Designing a minibinder against a GNAT family N-acetyltransferase

The target was a GNAT family N-acetyltransferase from an Acidimicrobiia bacterium. The site spanned helices, strands and loops, mixing aromatic side chains with polar groups and accessible backbone.

Target sequence: MQAMEDLHIDADDPATPECQSLIDAHLMFARTHTPPGHVHALGSEALGVDGVSFFTARRNGVPIGMAALRDLGDQHAEIKSIHTSAEHRGEGVARSMLEYVIEIAREREMKRLSLETGTQPAFAPARSFFESLGFEVCDPFADYTDNPNSVCMTLVVE

The starting binder, 63 residues with three helices: QDELQEYLEEFQEFAAEYSEEADDEFVQELQDEFNEAVEFYENGEYEQFEDLLFDVFISLFSQ

This is the structural model for those sequences.
């Protein structure tokens, strides 16, 4: 049967229990890897504040992926909190979320999108994917600082 | 491909680095993801392999 269960990607409420479960899984995954002073991942309360847009990918009503867009001012936004549930990895969910969020940024007339990712060799697939979308390494932005384990990347939109 | 094999080798080294320093749940999840990556790679399912690696590593440091 042709899948009529394609991802439904839209704005979502980080306060719901099903979204909180996904957010909590991301926080645990990110915090275990990142030294305590360098964890920037947002909990569900921070994802619900003004200036942060929270999005999910749902399949059959179940959130299986998420991403956030944080407005930094000056037509500049940060992509944050990209996570795919473990059971759905390898299906292209994070790729779809990124493409969606970039289109949202264009609709909002943003000029620049930025993100932080890892510097270790194991992160090369993530860096290569961002590069394929036009992202380039940049100096730390917003409240980020130099960290040997991370690098900032940025995309000029349009 | 040689590039994809390098990704797999780097994943293995990354996971091994955490075997002594992370809690058991993180180590187990990382090992499970590595095993799945090996299966995709050995079965020639390279698109799923790359998507898996992207999903894992973007979650670790995408903030």
């Amino acid at each position: 049967m042709q899948a009529m269960e394609d991802l439904h990607i839209d704005a979502d409420d980080p306060a719901t229990p099903e979204c909180q479960s996904l957010i909590d899984a991301h926080l645990m995954f990110a915090r275990t890897h990142t030294p305590p002073g360098h964890v920037h991942a947002l909990g569900s309360e921070a994802l619900g504040v003004d200036g942060v847009s929270f999005f999910t990918a749902r399949r059959n009503g179940v959130p299986i992926g998420m991403a956030a867009l944080r407005d930094l001012g000056d037509q500049h936004a940060e992509i944050k909190s990209i996570h795919t549930s473990a059971e759905h990895r390898g299906e292209g969910v994070a790729r779809s979320m990124l493409e969606y969020v970039i289109e949202i940024a264009r609709e909002r007339e943003m000029k620049r999108l930025s993100l932080e990712t890892g510097t270790q060799p194991a992160f090369a697939p993530a860096r290569s994917f961002f590069e394929s979308l036009g992202f380039e390494v940049c100096d730390p932005f917003a409240d980020y600082t130099d960290n040997p384990n991370s690098v900032c990347m940025t995309l000029v939109v349009e | 491909q040689d590039e994809l094999q390098e990704y797999l080798e780097e994943f293995q080294e990354f996971a091994a680095e955490y075997s002594e320093e992370a809690d058991d749940e993180f180590v187990q999840e990382l090992q499970d993801e590595f095993n799945e990556a090996v299966e995709f790679y050995e079965n020639g399912e390279y698109e799923q392999f790359e998507d898996l690696l992207f999903d894992v590593f973007i979650s670790l440091f995408s903030q």

All effects on binding described here were estimated from computed structures, and none was checked by experiment. Each variant was built on, and compared with, the incumbent, meaning the best design so far. Residues belong to the binder unless labelled as the target's.

1. E10D, F14E and Q63I were disfavored by the calculation. In helix 1, F14 had rested against target H33, Q120, A122 and F123, but glutamate lost the aromatic partners, a plausible cost of replacing a ring with a charge. D10 kept its neighbors, while the terminal residue shifted from target H40 and A41 to V39 and H40.

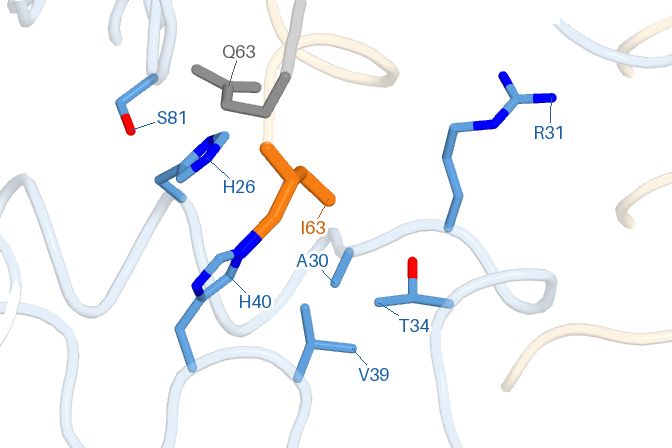
Q63I near target V39 and H40, with the old side chain gray, the new one orange and target residues blue. Throughout, dashed lines are the polar contacts of just the one model drawn; the text counts only contacts that most of the models share.

2. Y7F, E29S and L60M had a negative predicted effect. Position 7 lost its packing against target A124 and P125, and position 60 lost target F123. In helix 2, S29 hydrogen-bonded to target H33, which perhaps could not replace glutamate's contact with target F29 and salt bridge to R89.

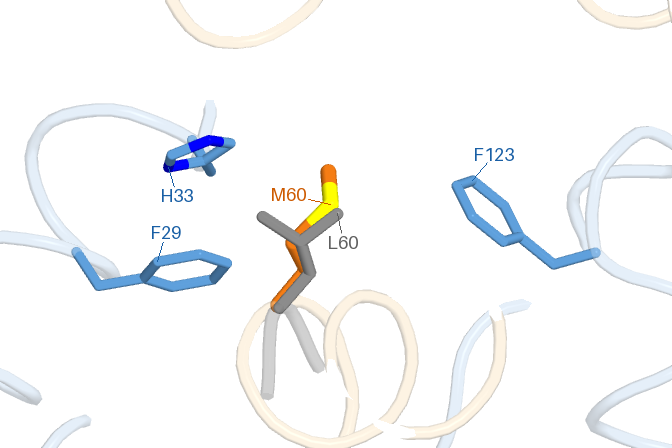
L60M beside target F29, H33 and F123.

3. With D51L, F57V and F61E, the modelled interface deteriorated. F61, in the tail, had nestled among target residues including H33, E116, F123 and S150. Glutamate made hydrogen bonds to target T117 and G118 but surrendered much of that packing. In helix 3, V57 lost target A122, and L51 could not keep the salt bridge to target R95.

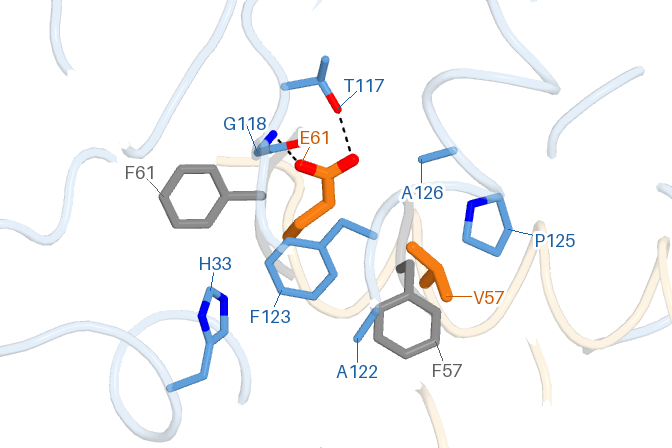
F61E and F57V with target T117, G118, A122 and F123.

4. E10D, E21T and F54V gave what was expected to be a much stronger binder, and this became the incumbent. In helix 3, F54 had reached target A94, L98, A126, F129 and F130, whereas valine sat against P125 and F129. D10 kept its partners, and T21 grazed target T32, which Y18 and A22 now contacted too. The smaller residue at 54 may have let the binder settle differently, although no substitution was tested alone.

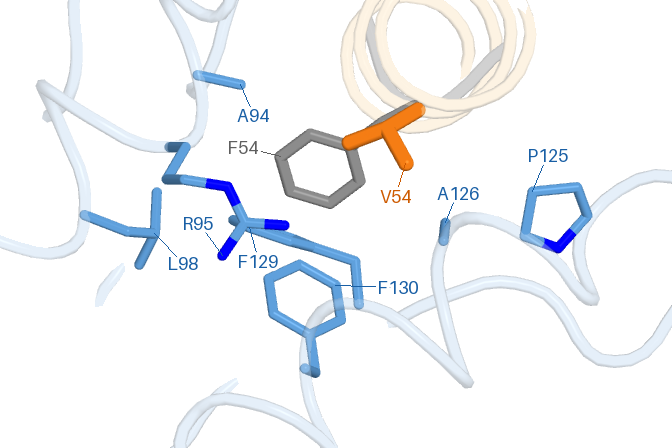
F54V among target A94, L98, P125, F129 and F130.

5. Y18F and S59Y were strongly disfavored by the calculation. At the end of helix 3, S59 had hydrogen-bonded through its backbone to target H26, and also to the backbone of target T84. Tyrosine reached target R89 but lost those bonds, possibly because of its bulk. In helix 1, F18 kept target H33 but let go of F29 and T32.

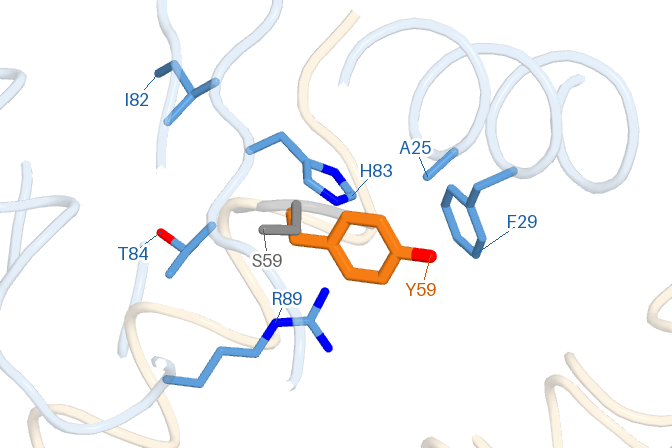
S59Y near target F29, H83, T84 and R89.

6. For F14Y, I58V and S62N, the predicted effect was negative. Y14 added a hydrogen bond to target H33, V58 added target A126 to its hydrophobic neighbors, and position 62 remained loosely engaged. These contacts did not explain the result, though Y18 and A22 both lost target T32.

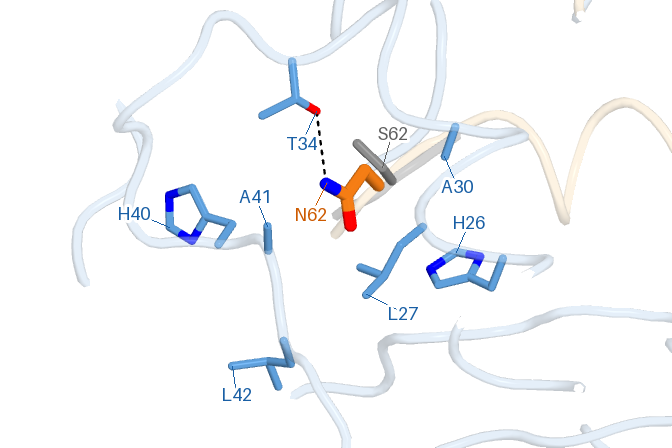
S62N with target H26, A30 and T34.

7. F14Q, A22Y and Q48S made the modelled interface deteriorate sharply. Glutamine only skimmed target Q120 and A122, where phenylalanine had also covered H33 and F123. The loop residue Y22 gained target H33, and position 48 stayed marginal. As in variant 1, losing the ring at 14 was a likely contributor.

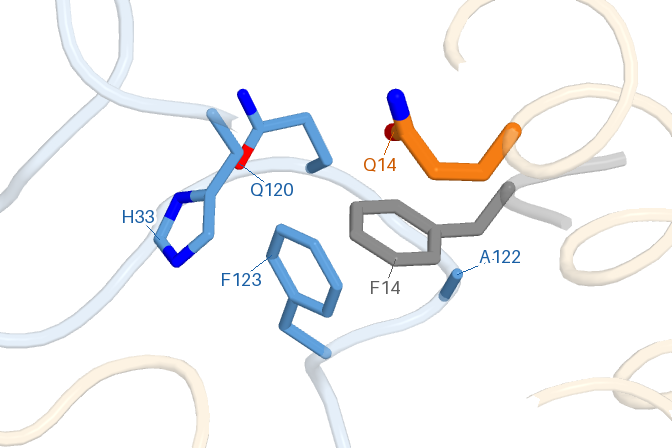
F14Q beside target H33, Q120, A122 and F123.

8. The variant with E29L and F57L was expected to be a weaker binder. L29 retained target A86 but lost F29 and the salt bridge to R89. L57 held target F123 while exchanging A122 for P125 and A126. Either the missing charge or the missing ring could have mattered.

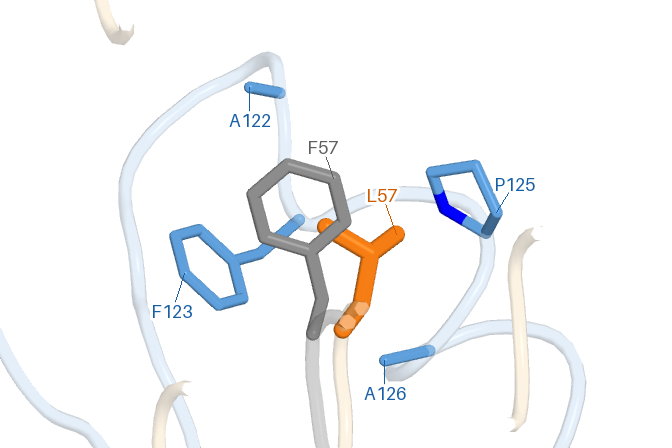
F57L with target A122, F123, P125 and A126.

9. Y18Q, F26D and D55N had a large negative predicted effect. D55, in helix 3, had hydrogen-bonded to the backbone of target G90 and A94, while asparagine bonded to T84 instead. A carboxylate suits backbone NH groups, so the neutral amide was probably a poor replacement. D26 also gave up packing against target M28 and F29, and Q18 lost target F29 and T32 while bonding to H33.

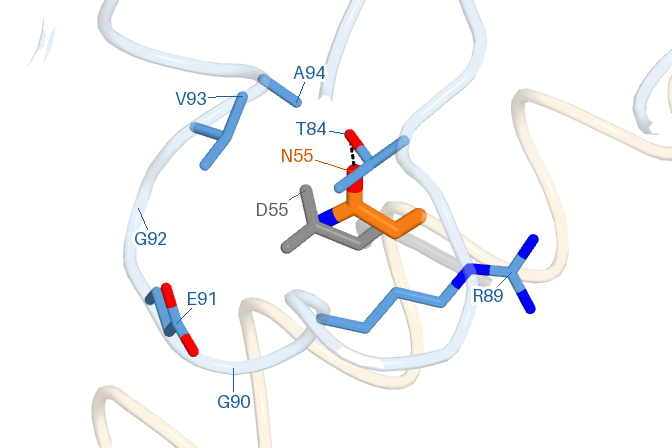
D55N near target T84, R89, G90 and A94.

10. The calculation disfavored E17P with E29L. Leucine touched target F29 this time, but the salt bridge to R89 was again absent, consistent with a preference for an acid there. P17 lost a faint contact with target Q120 and may also have strained helix 1, since proline lacks a backbone NH.

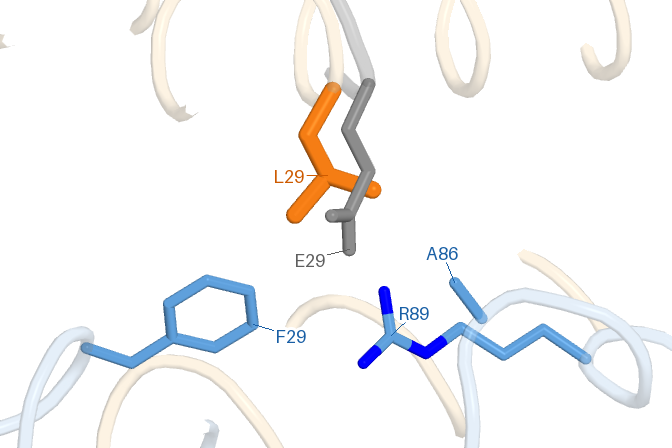
E29L beside target F29, A86 and R89.

11. Y18T, D55Q and S59Q were expected to give a much weaker binder. T18 no longer engaged the target, and Q55, like N55 before it, lost the bonds to the target backbone at G90 and A94. Q59 preserved the bond to target T84 but not to H26. The repeated loss at 55 suggested a need for aspartate, without isolating it.

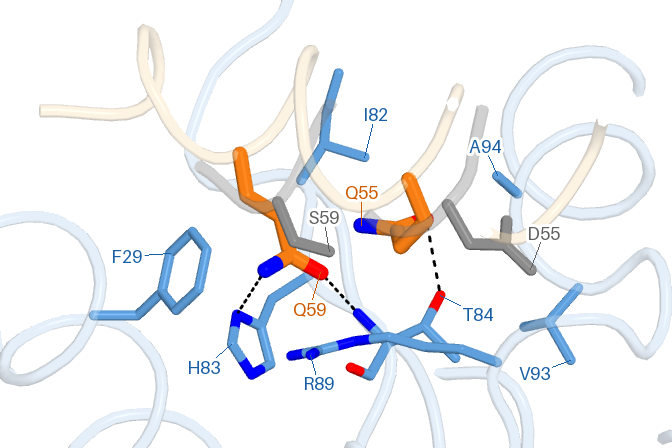
S59Q and D55Q with target F29, H83, T84, R89 and A94.

12. With D23E, D51E and F57D, the modelled interface deteriorated markedly. D57 hydrogen-bonded to target T117 but lost A122 and placed a charge against the nonpolar F123 and A126, where shedding water was probably costly. E51 gained a salt bridge to target R95, evidently not enough to compensate, and loop position 23 lost its faint contacts.

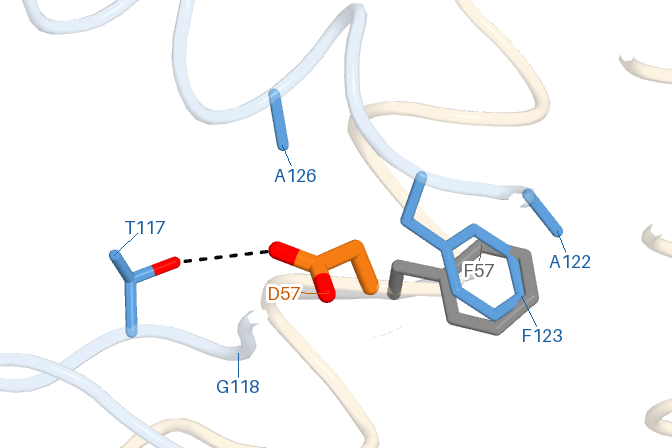
F57D among target T117, A122, F123 and A126.

13. Q5E and E33D had a positive predicted effect, and both were carried into the new incumbent. Position 5 had no lasting target contact before or after. In helix 2, the shorter D33 kept the salt bridge to target R89 without glutamate's additional packing. The contacts offered no clear reason for the gain.

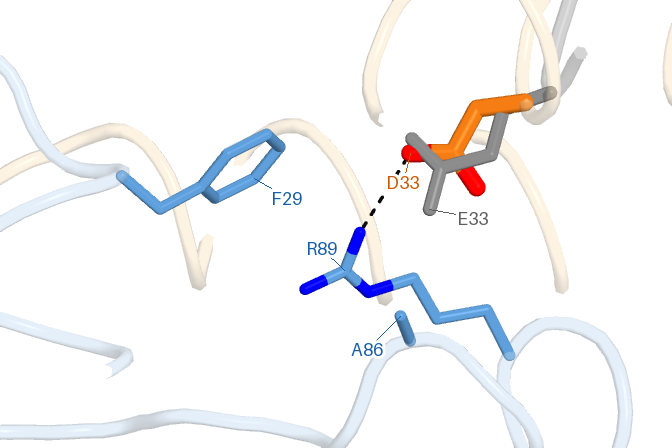
E33D near target F29, A86 and R89.

14. E17Y and S59A were disfavored by the calculation. E17 had hydrogen-bonded to target Q120 in this incumbent, whereas tyrosine found no stable partner. Alanine still lay against target F29 and H83 but lost the bonds to H26 and T84, suggesting that small size alone was insufficient at 59.

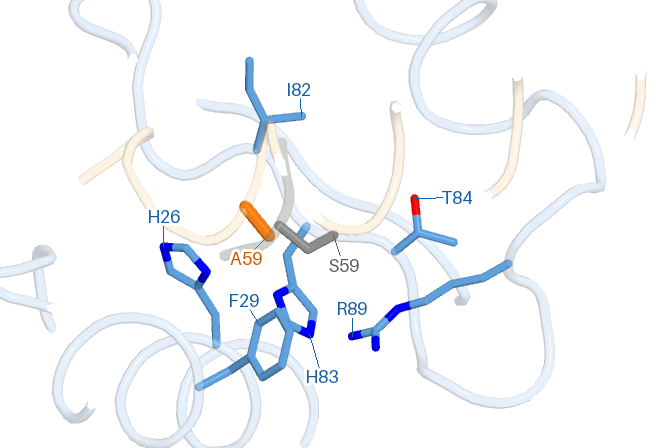
S59A with target H26, F29, H83 and T84.

15. S59G and Q63T were expected to weaken binding. Glycine lost serine's packing and hydrogen bonds, and its flexibility may have loosened the end of helix 3. Position 63 made only glancing contacts with either side chain, so 59 seemed the likelier cause.

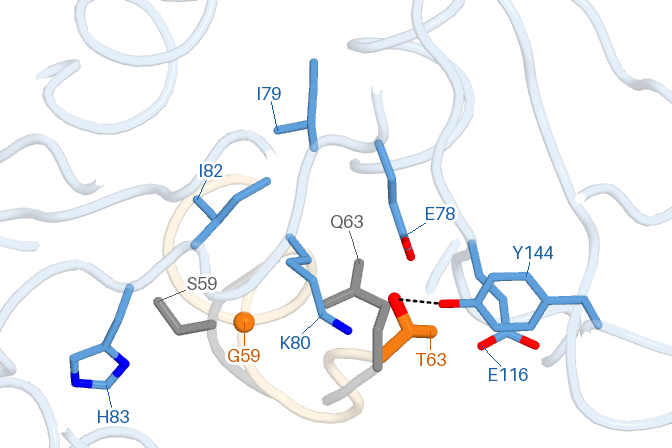
Q63T and S59G near target K80, I82, H83 and E116.

16. For L52F and F57M, the predicted effect was strongly negative. F52 still met target R89 and G90, and M57 still met target A122 and F123, so their contacts left the drop unexplained. Elsewhere, the losses included Y18's bond to the backbone of target F29 and F26's contact with target M28.

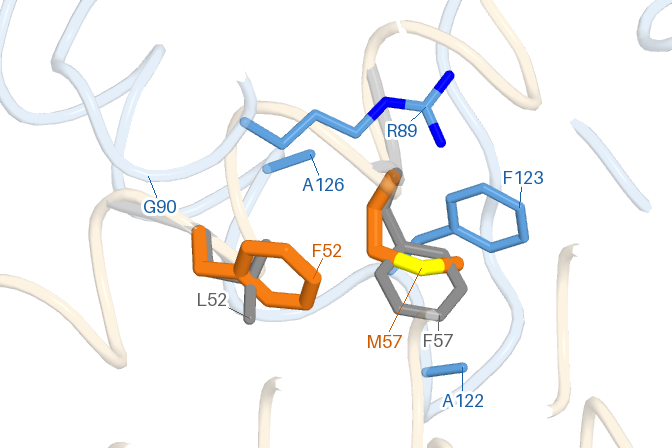
F57M and L52F with target R89, G90, A122 and F123.

The best design overall was variant 13, carrying Q5E, E10D, E21T, E33D and F54V. It was expected to be a much stronger binder than the starting design, and its interface was predicted with confidence.

Final sequence: QDELEEYLEDFQEFAAEYSETADDEFVQELQDDFNEAVEFYENGEYEQFEDLLVDVFISLFSQ

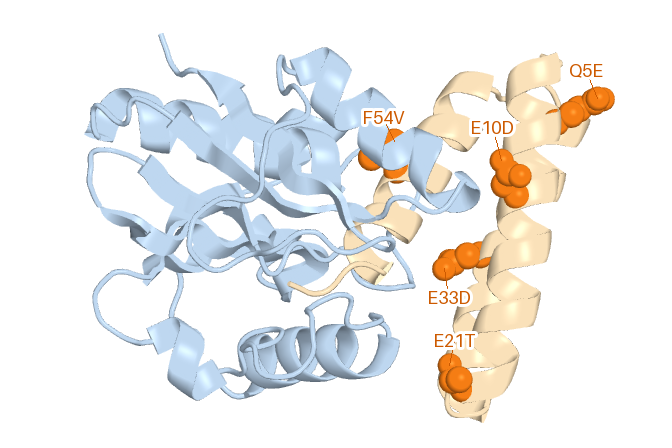
The final complex, with the target pale blue, the binder pale orange and side chains that differ from the start as orange spheres.

Because substitutions always came in groups, the preferences of single positions remain inferences. The predictions favored aromatic rings at binder positions 14, 57 and 61 around target F123, with Y18 and F26 against target F29. Beside target F129, they favored a design with compact valine at 54 and isoleucine retained at 58.

On the polar side, they favored acids at 29 and 33 facing target R89, aspartate at 55 for the target backbone at G90 and A94, and serine at 59 by target H26 and T84. What to avoid, on these predictions, was putting charged or polar side chains in place of the interface rings, neutralizing 29 or 55, or making 59 either larger or smaller.